# A nanobody on the helices of a ferritin-like protein

The starting design was a 117-residue nanobody, set against a helical surface and adjoining tail of a ferritin-like domain-containing protein from Rhizobiaceae. All structures and binding effects here were computed, and confirming them would take experiments.

Target: MAHTQDHFANWLRDAHGLEEQAVTMLAAQARRIENYPLLKARIEEHLAETKGHVQALQSLLDKLPNGRTSILKDVTGRLSATLQGLGGALTHDEVVKGAMAAYAFEHVEIATYRVLIAAADELGEVEAKAVFEDILADEVAMASWLEENLDDTTRLFLMRDERELQAKR

Starting nanobody: QVQLVESGGGLVQSGDSLRLSCTASGRTSRFDDMGWYRQAPGKRRELVADISDDGRKRYADSVKGRFTISRDNTKDTVYLQMNSLKPEDTAVYYCNALSDDGDKVYWGKGTQVTVSS

Co-folded model of the target and the binder:
Amino acid sequence: MAHTQDHFANWLRDAHGLEEQAVTMLAAQARRIENYPLLKARIEEHLAETKGHVQALQSLLDKLPNGRTSILKDVTGRLSATLQGLGGALTHDEVVKGAMAAYAFEHVEIATYRVLIAAADELGEVEAKAVFEDILADEVAMASWLEENLDDTTRLFLMRDERELQAKR
Amino acid sequence: QVQLVESGGGLVQSGDSLRLSCTASGRTSRFDDMGWYRQAPGKRRELVADISDDGRKRYADSVKGRFTISRDNTKDTVYLQMNSLKPEDTAVYYCNALSDDGDKVYWGKGTQVTVSS
């Protein structure tokens, strides 16, 4: 089980890094959104959830040898930077691109927690598995909300832009 | 559930006037902007006029000086006064409204305006 434990530890560090980057992305989106109050409110709600996820994962990491350092931090950083680049802060369609980036990021997180749940099962890590399942539920709920609301956000952007109102954010 | 209901369309002759109304019905939402679009057969939907909640107005070049948009925020109603109508104004006229608090765009079903020469 030494190799399995090493993979689990590395993937847990990756998840923690992803959640920290999600805090950064969601906080920036929440500050910048001006004309999309339902999207703003949901992002603020999920930001609070994501901060809780960071703390829950940190608690799990504190129980591991070498749990404070991710050897895959560069890979996590590159994924986050790519998704933030899709967020459109430098483009006129920022709010649409931001919602797209948030939706894609949620699915990366969903995949990560499904992998962690499987690894936790193989190791008999009952406490960790329960934590991942609770977090996974939040990520699925956010992904579902974004999926259901992208249409409305897009339509509002198109109309605000057509009306020469501030549409970007 | 909000619905926009247009009224005031019809068949008129060139040079006549019509007044369109559009009222929000159902559960009330706050609206940022309200406006009028039109679509003639075989053409794309085009903006006619819009009005912000603070009264800023815009008009398509083709209707400037002939059409006037106004709104009554106490009734959630937008109006389009159409003067000196031309056959080129023949179209289905659609009202829309942008939600201020709900991230939505609402469209009416449209009202036909036909201007004969």

Residues are numbered sequentially along each chain, without an antibody numbering scheme. In CDR3, Leu98 and Val105 covered the target's Leu156 and Met159, while framework Tyr37 and Trp107 also met that methionine. The binder's Asp103 hydrogen-bonded to the backbone of target Leu38 and Leu39. Around this patch, binder Asp32, Asp50, Arg58 and Lys104 formed salt bridges with target Arg160, Arg163, Glu164 and Asp152, respectively.

Each round edited the best design so far, called the template.

## CDR3 along the target's helices

Following L98A/D100P/G102R in round 1, the complex was predicted to be more stable, and this variant became the template. Ala98 kept the target's Met159 but no longer reached Leu156 or Arg163. Pro100 and Arg102 only grazed the target near Pro37, and the salt bridge to target Arg160 passed from binder Asp32 to Asp33. These contacts did not explain the gain, and no single edit could be credited.

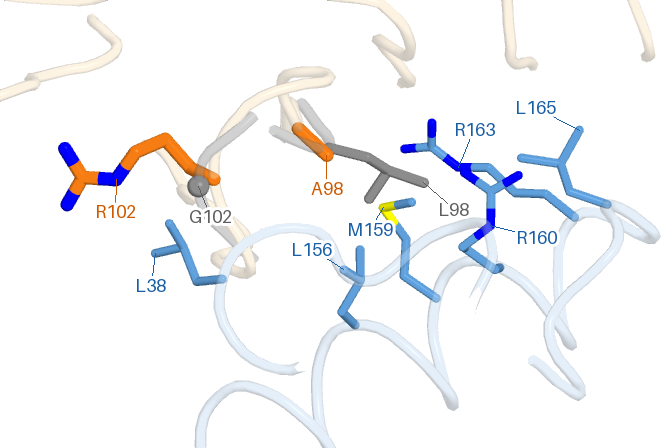
L98A and G102R near target Leu38, Leu156 and Met159, with old side chains gray, new ones orange and target residues blue. The close-ups each come from a single predicted structure, whose polar contacts are dashed; a bond that most other predictions lack is treated as absent in the text.

Applied to the template in round 2, D103G/V105L strongly disfavored predicted binding. The variant could not be placed reliably on the target. Glycine removed the carboxylate that had engaged the target backbone at Leu38 and Leu39, while leucine added bulk over Leu156 and Met159. Either change could have been responsible.

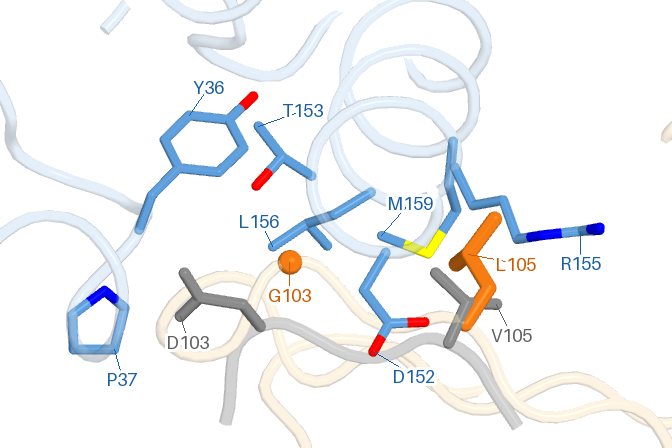
D103G/V105L overlaid on the template's pose, near target Tyr36, Leu156 and Met159.

In round 3, P100F/D101E made the nanobody bind much worse in the model. Phe100 gained contact with the target's Leu156, Met159 and Arg160, while Glu101 stayed peripheral. However, binder Asp33 switched from target Arg160 to Arg163, and binder Arg58 lost its packing against target Glu164. The ring may have disturbed neighboring interactions more than it added.

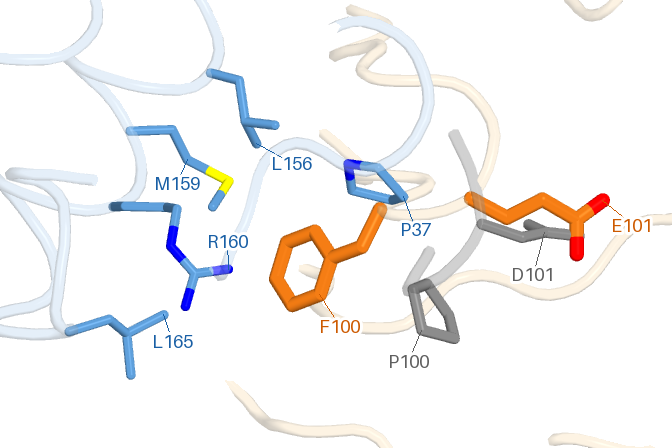
P100F/D101E beside target Pro37, Leu156, Met159 and Arg160.

## The hydrophobic patch and neighboring loops

The S52H/A98L mutant of round 4 was expected to bind more avidly than the template, and replaced it. The restored Leu98 again spanned the target's Leu156 and Met159, while His52 in CDR2 brushed Leu165, where serine had made no lasting contact. Binder Asp32 and Asp33 now paired with target Arg160 and Arg163. Fuller coverage of the hydrophobic patch was a plausible cause, although the histidine may also have contributed.

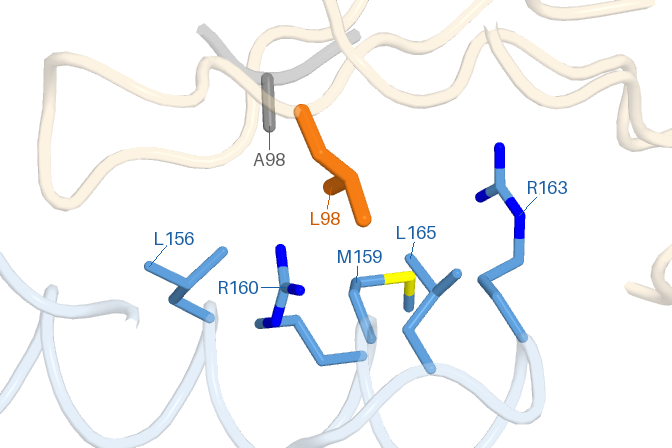
A98L among target Leu156, Met159, Arg160 and Arg163.

Round 5, D32P/D103N, gave a worse predicted binder. Pro32 forfeited the salt bridge with target Arg160. Asn103 gave up the backbone hydrogen bonds to target Leu38 and Leu39 and bonded to Thr153 instead. The target's Leu38 and Leu39 lie at the start of a helix, where exposed backbone NH groups welcome a negative charge, so a neutral amide was probably a poor substitute. The two losses could not be separated.

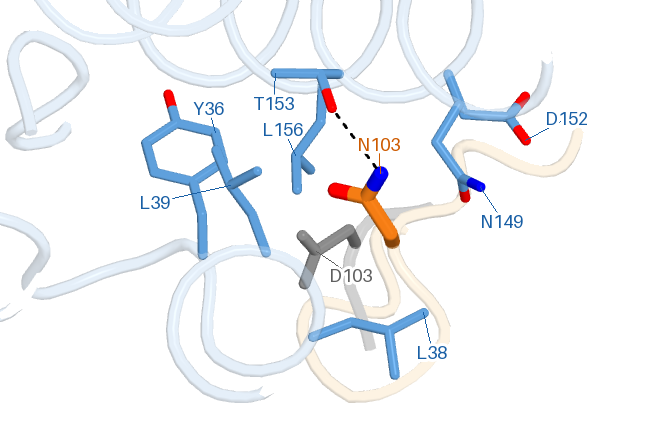
D103N near target Leu38, Leu39, Asp152 and Thr153.

In round 6, L98P/D103E/K104D appeared to render the binder far less potent in the calculation. No dependable pose emerged. Proline replaced the leucine on the hydrophobic patch, glutamate lengthened the side chain at the helix start, and Asp104 put a negative charge where lysine had paired with the target's Asp152. Repulsion there was one of several possible causes.

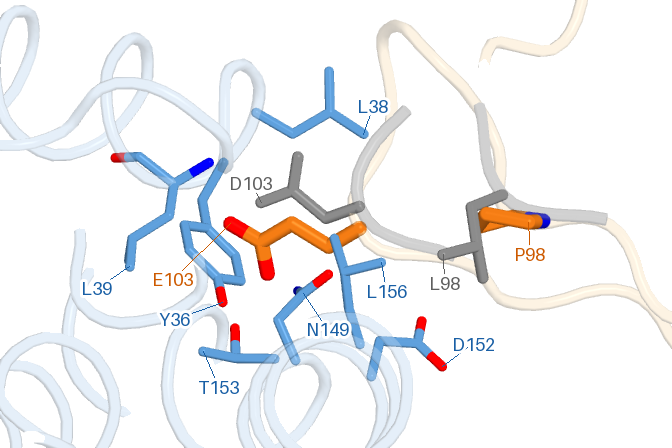
D103E and L98P overlaid on the template's pose, near target Leu38, Leu39 and Leu156.

Following L98G in round 7, the modelled complex was less stable. Gly98 lost the target's Leu156 and hardly reached Met159, and binder Tyr37 and Trp107 also lost their hold on that methionine. This single edit suggested that the leucine both covered the patch and helped seat the framework against it.

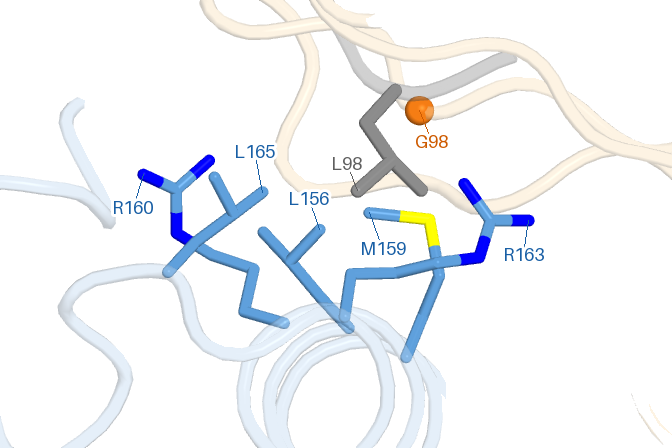
L98G facing target Leu156, Met159 and Arg163.

## The target's tail and the helix start

Applied in round 8, G35I/R56D/R58Y was computed to disfavor binding heavily, leaving no trustworthy pose. Binder Arg58 had hydrogen-bonded to the backbone of target Glu162 and Arg163 and formed a salt bridge with Glu164, a charge pairing that tyrosine cannot supply. Ile35 also added bulk close to target Arg163, and Asp56 reversed a charge near Leu165, so the cause remained uncertain.

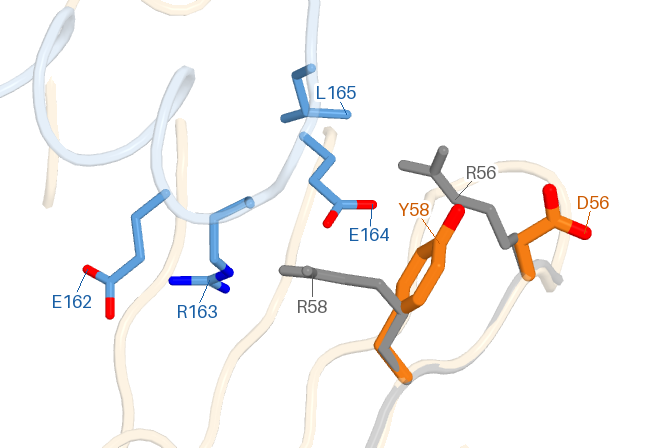
R58Y and R56D overlaid on the template's pose, beside target Glu162, Arg163, Glu164 and Leu165.

In round 9, M34D/D103M made the modelled nanobody bind worse. Met103 touched a broader surface, including the target's Leu39, Thr153 and Leu156, but its side chain could not reproduce the hydrogen bonds to the backbone. Position 34 stayed in marginal contact with target Arg163, although an aspartate at this usually buried position may have strained the nanobody itself.

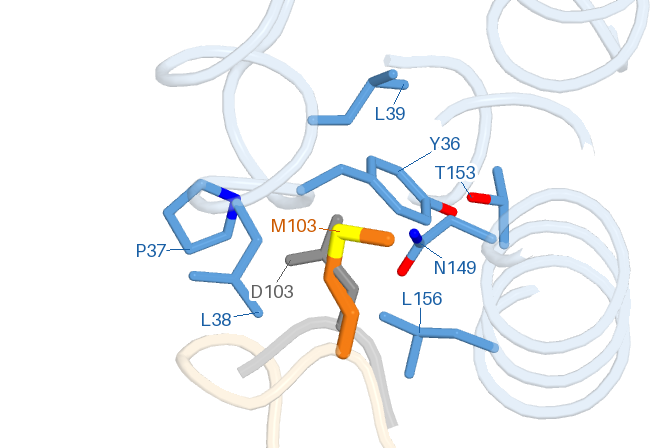
D103M among target Tyr36, Leu38, Leu39 and Leu156.

The D103E mutant of round 10 was predicted to bind less avidly than the template. Glu103 kept the hydrogen bonds to target Leu38 and Leu39 and added contact with Pro37 and Leu156. Across the interface, however, binder Arg58 lost its bond to the backbone of target Glu162. The extra methylene may have preserved the local bonds at the cost of shifting the nanobody.

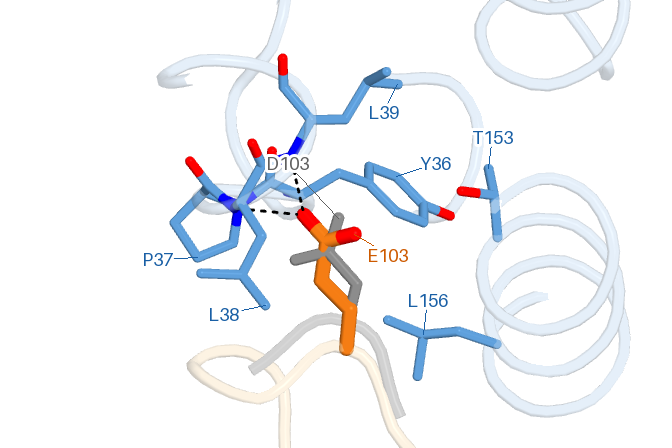
D103E beside target Pro37, Leu38, Leu39 and Leu156.

Round 11, P100D, gave a better predicted binder and a new template. The original aspartate, like the proline, only skimmed the target's Pro37, and binder Trp107 lost contact with target Met159. The contacts offered no explanation, though a more flexible loop or attraction to the target's nearby arginines might have helped.

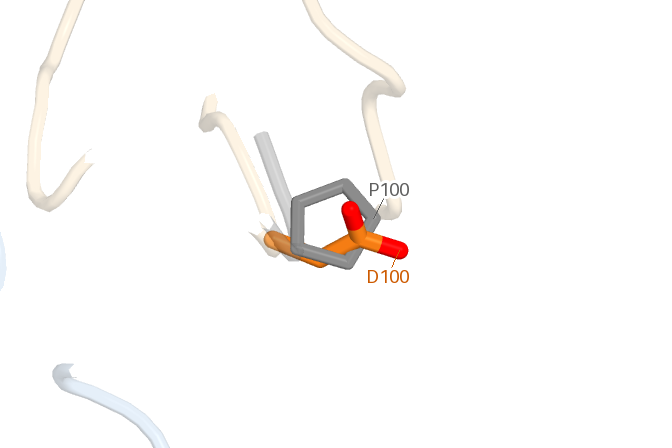
P100D, with no target residue close enough to be drawn.

In round 12, D103E rendered this new template far less potent by prediction. The backbone bonds to target Leu38 and Leu39 again survived, and binder Asp100 gained a salt bridge with target Arg160. Yet Leu98 lost the target's Leu156 and Arg160, and binder Tyr37 lost Met159. A penalty on two templates suggested that length mattered at position 103 even when the charge was kept.

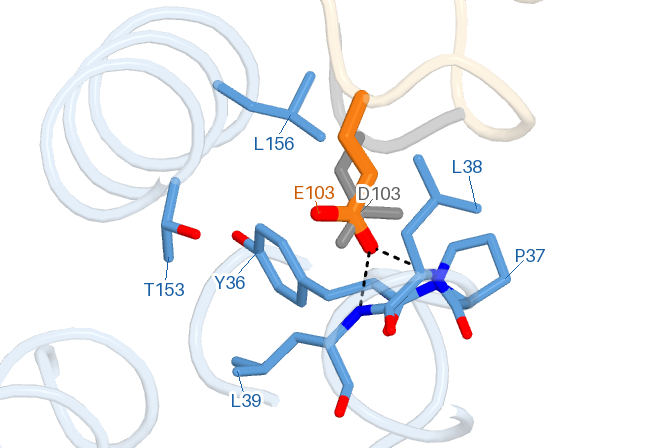
D103E near target Tyr36, Leu38, Leu39 and Leu156.

## The surface around the target's Arg163

Following D33I/L98N in round 13, the complex was predicted to be much less stable, and its pose was unresolved. Isoleucine removed the charge with which binder Asp33 had paired with target Arg163, while asparagine brought a polar amide to the site over Leu156 and Met159. Each seemed a chemical mismatch, but their shares were unknown.

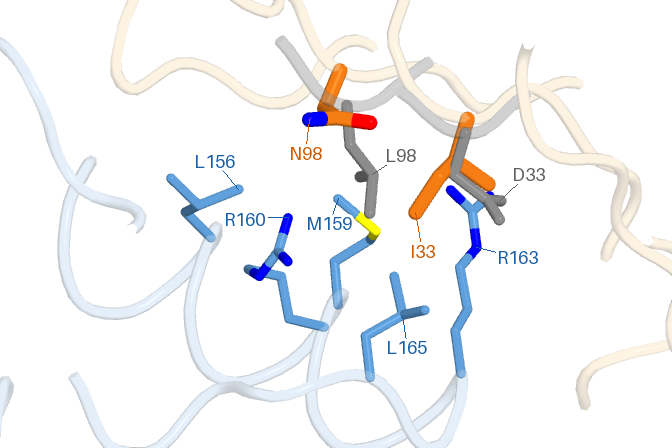
L98N and D33I near target Leu156, Met159, Arg163 and Leu165.

Applied to the template in round 14, R58N/D101E disfavored computed binding. Asn58 hydrogen-bonded to the backbone of target Arg163 but, being shorter and neutral, lost the packing and salt bridge with Glu164. Glu101 remained at the fringe, near target Pro37 and Leu38. The lost ion pair was the more visible cause, although D101E had also been part of the unfavorable round 3.

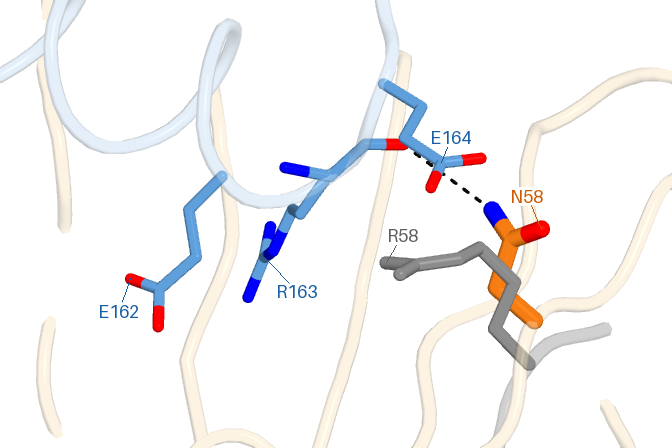
R58N beside target Glu162, Arg163 and Glu164.

In round 15, R56Y was predicted to make the nanobody bind worse. Arg56 had only brushed the target's Leu165, and Tyr56 made no persistent contact. Target Arg163 gained a hydrogen bond from binder Tyr37 and a salt bridge with Asp50, but lost contact with Leu98. These mixed changes did not clearly account for the decline.

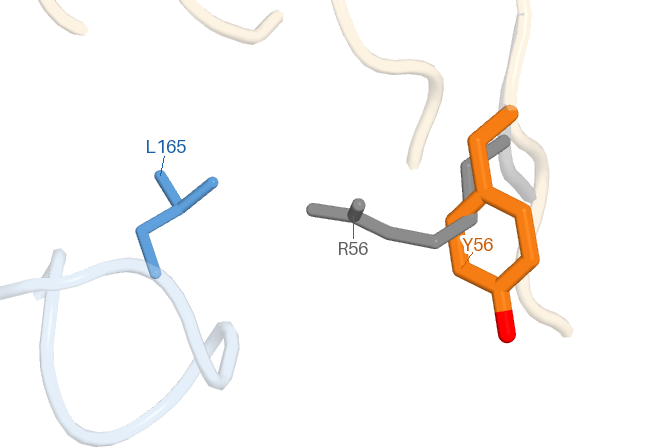
R56Y near target Leu165.

The L98Y mutant of round 16 was expected to bind far less avidly than the template, and could not be positioned with confidence. Leu98 had nestled among the target's Leu156, Met159, Arg160 and Arg163. A rigid, hydroxyl-bearing ring was probably too large for that space.

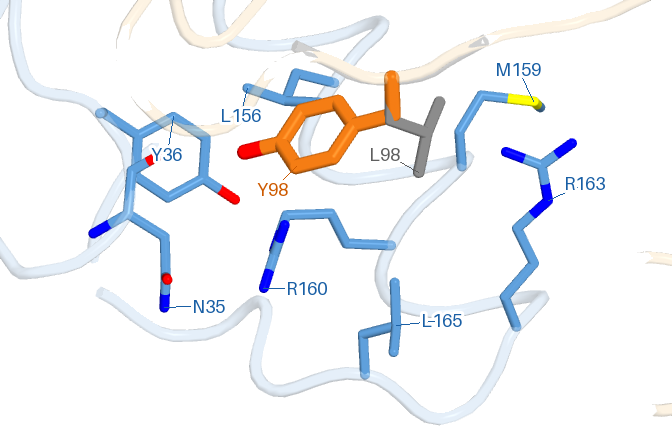
L98Y overlaid on the template's pose, among target Leu156, Met159, Arg160 and Arg163.

## The interface as a whole

The best design was the template from round 11, predicted to bind far better than the start, with moderate confidence in its interface.

Final nanobody: QVQLVESGGGLVQSGDSLRLSCTASGRTSRFDDMGWYRQAPGKRRELVADIHDDGRKRYADSVKGRFTISRDNTKDTVYLQMNSLKPEDTAVYYCNALSDDRDKVYWGKGTQVTVSS

Because positions 98 and 100 had reverted, it differed from the start only by S52H/G102R. His52 rested against the target's Leu165, while Arg102 made no substantial contact. Neither edit was tested alone.

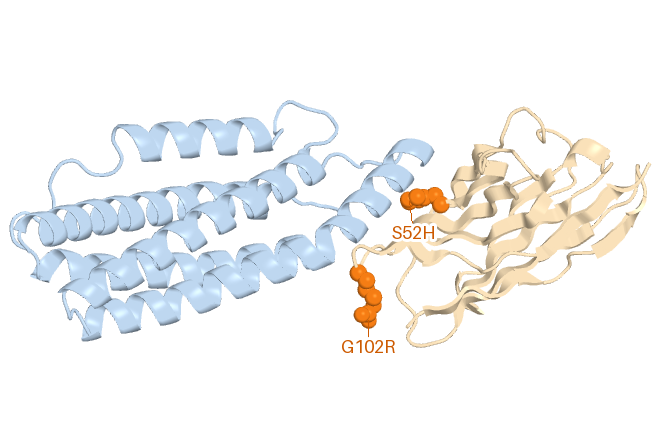
The final complex, with the target pale blue, the binder pale orange and side chains that differ from the start as orange spheres.

The predictions favored a medium-sized aliphatic side chain at binder position 98, covering the target's Leu156 and Met159 alongside Val105 and Tyr37. Leucine served best: glycine and tyrosine each did worse, and alanine appeared only in a combined gain. At position 103 they favored aspartate, a short acid facing the backbone of target Leu38 and Leu39, with even glutamate penalized. At position 100, aspartate was preferred to proline.

Around that core, the favored design kept complementary charges, with binder Asp32 and Asp33 facing target Arg160 and Arg163, Arg58 facing Glu164, and Lys104 facing Asp152, though the evidence came from combined edits. The predictions argued against removing those charges, against the aromatic replacements tried at positions 56, 98 and 100, and against enlarging a side chain merely to touch more of the target.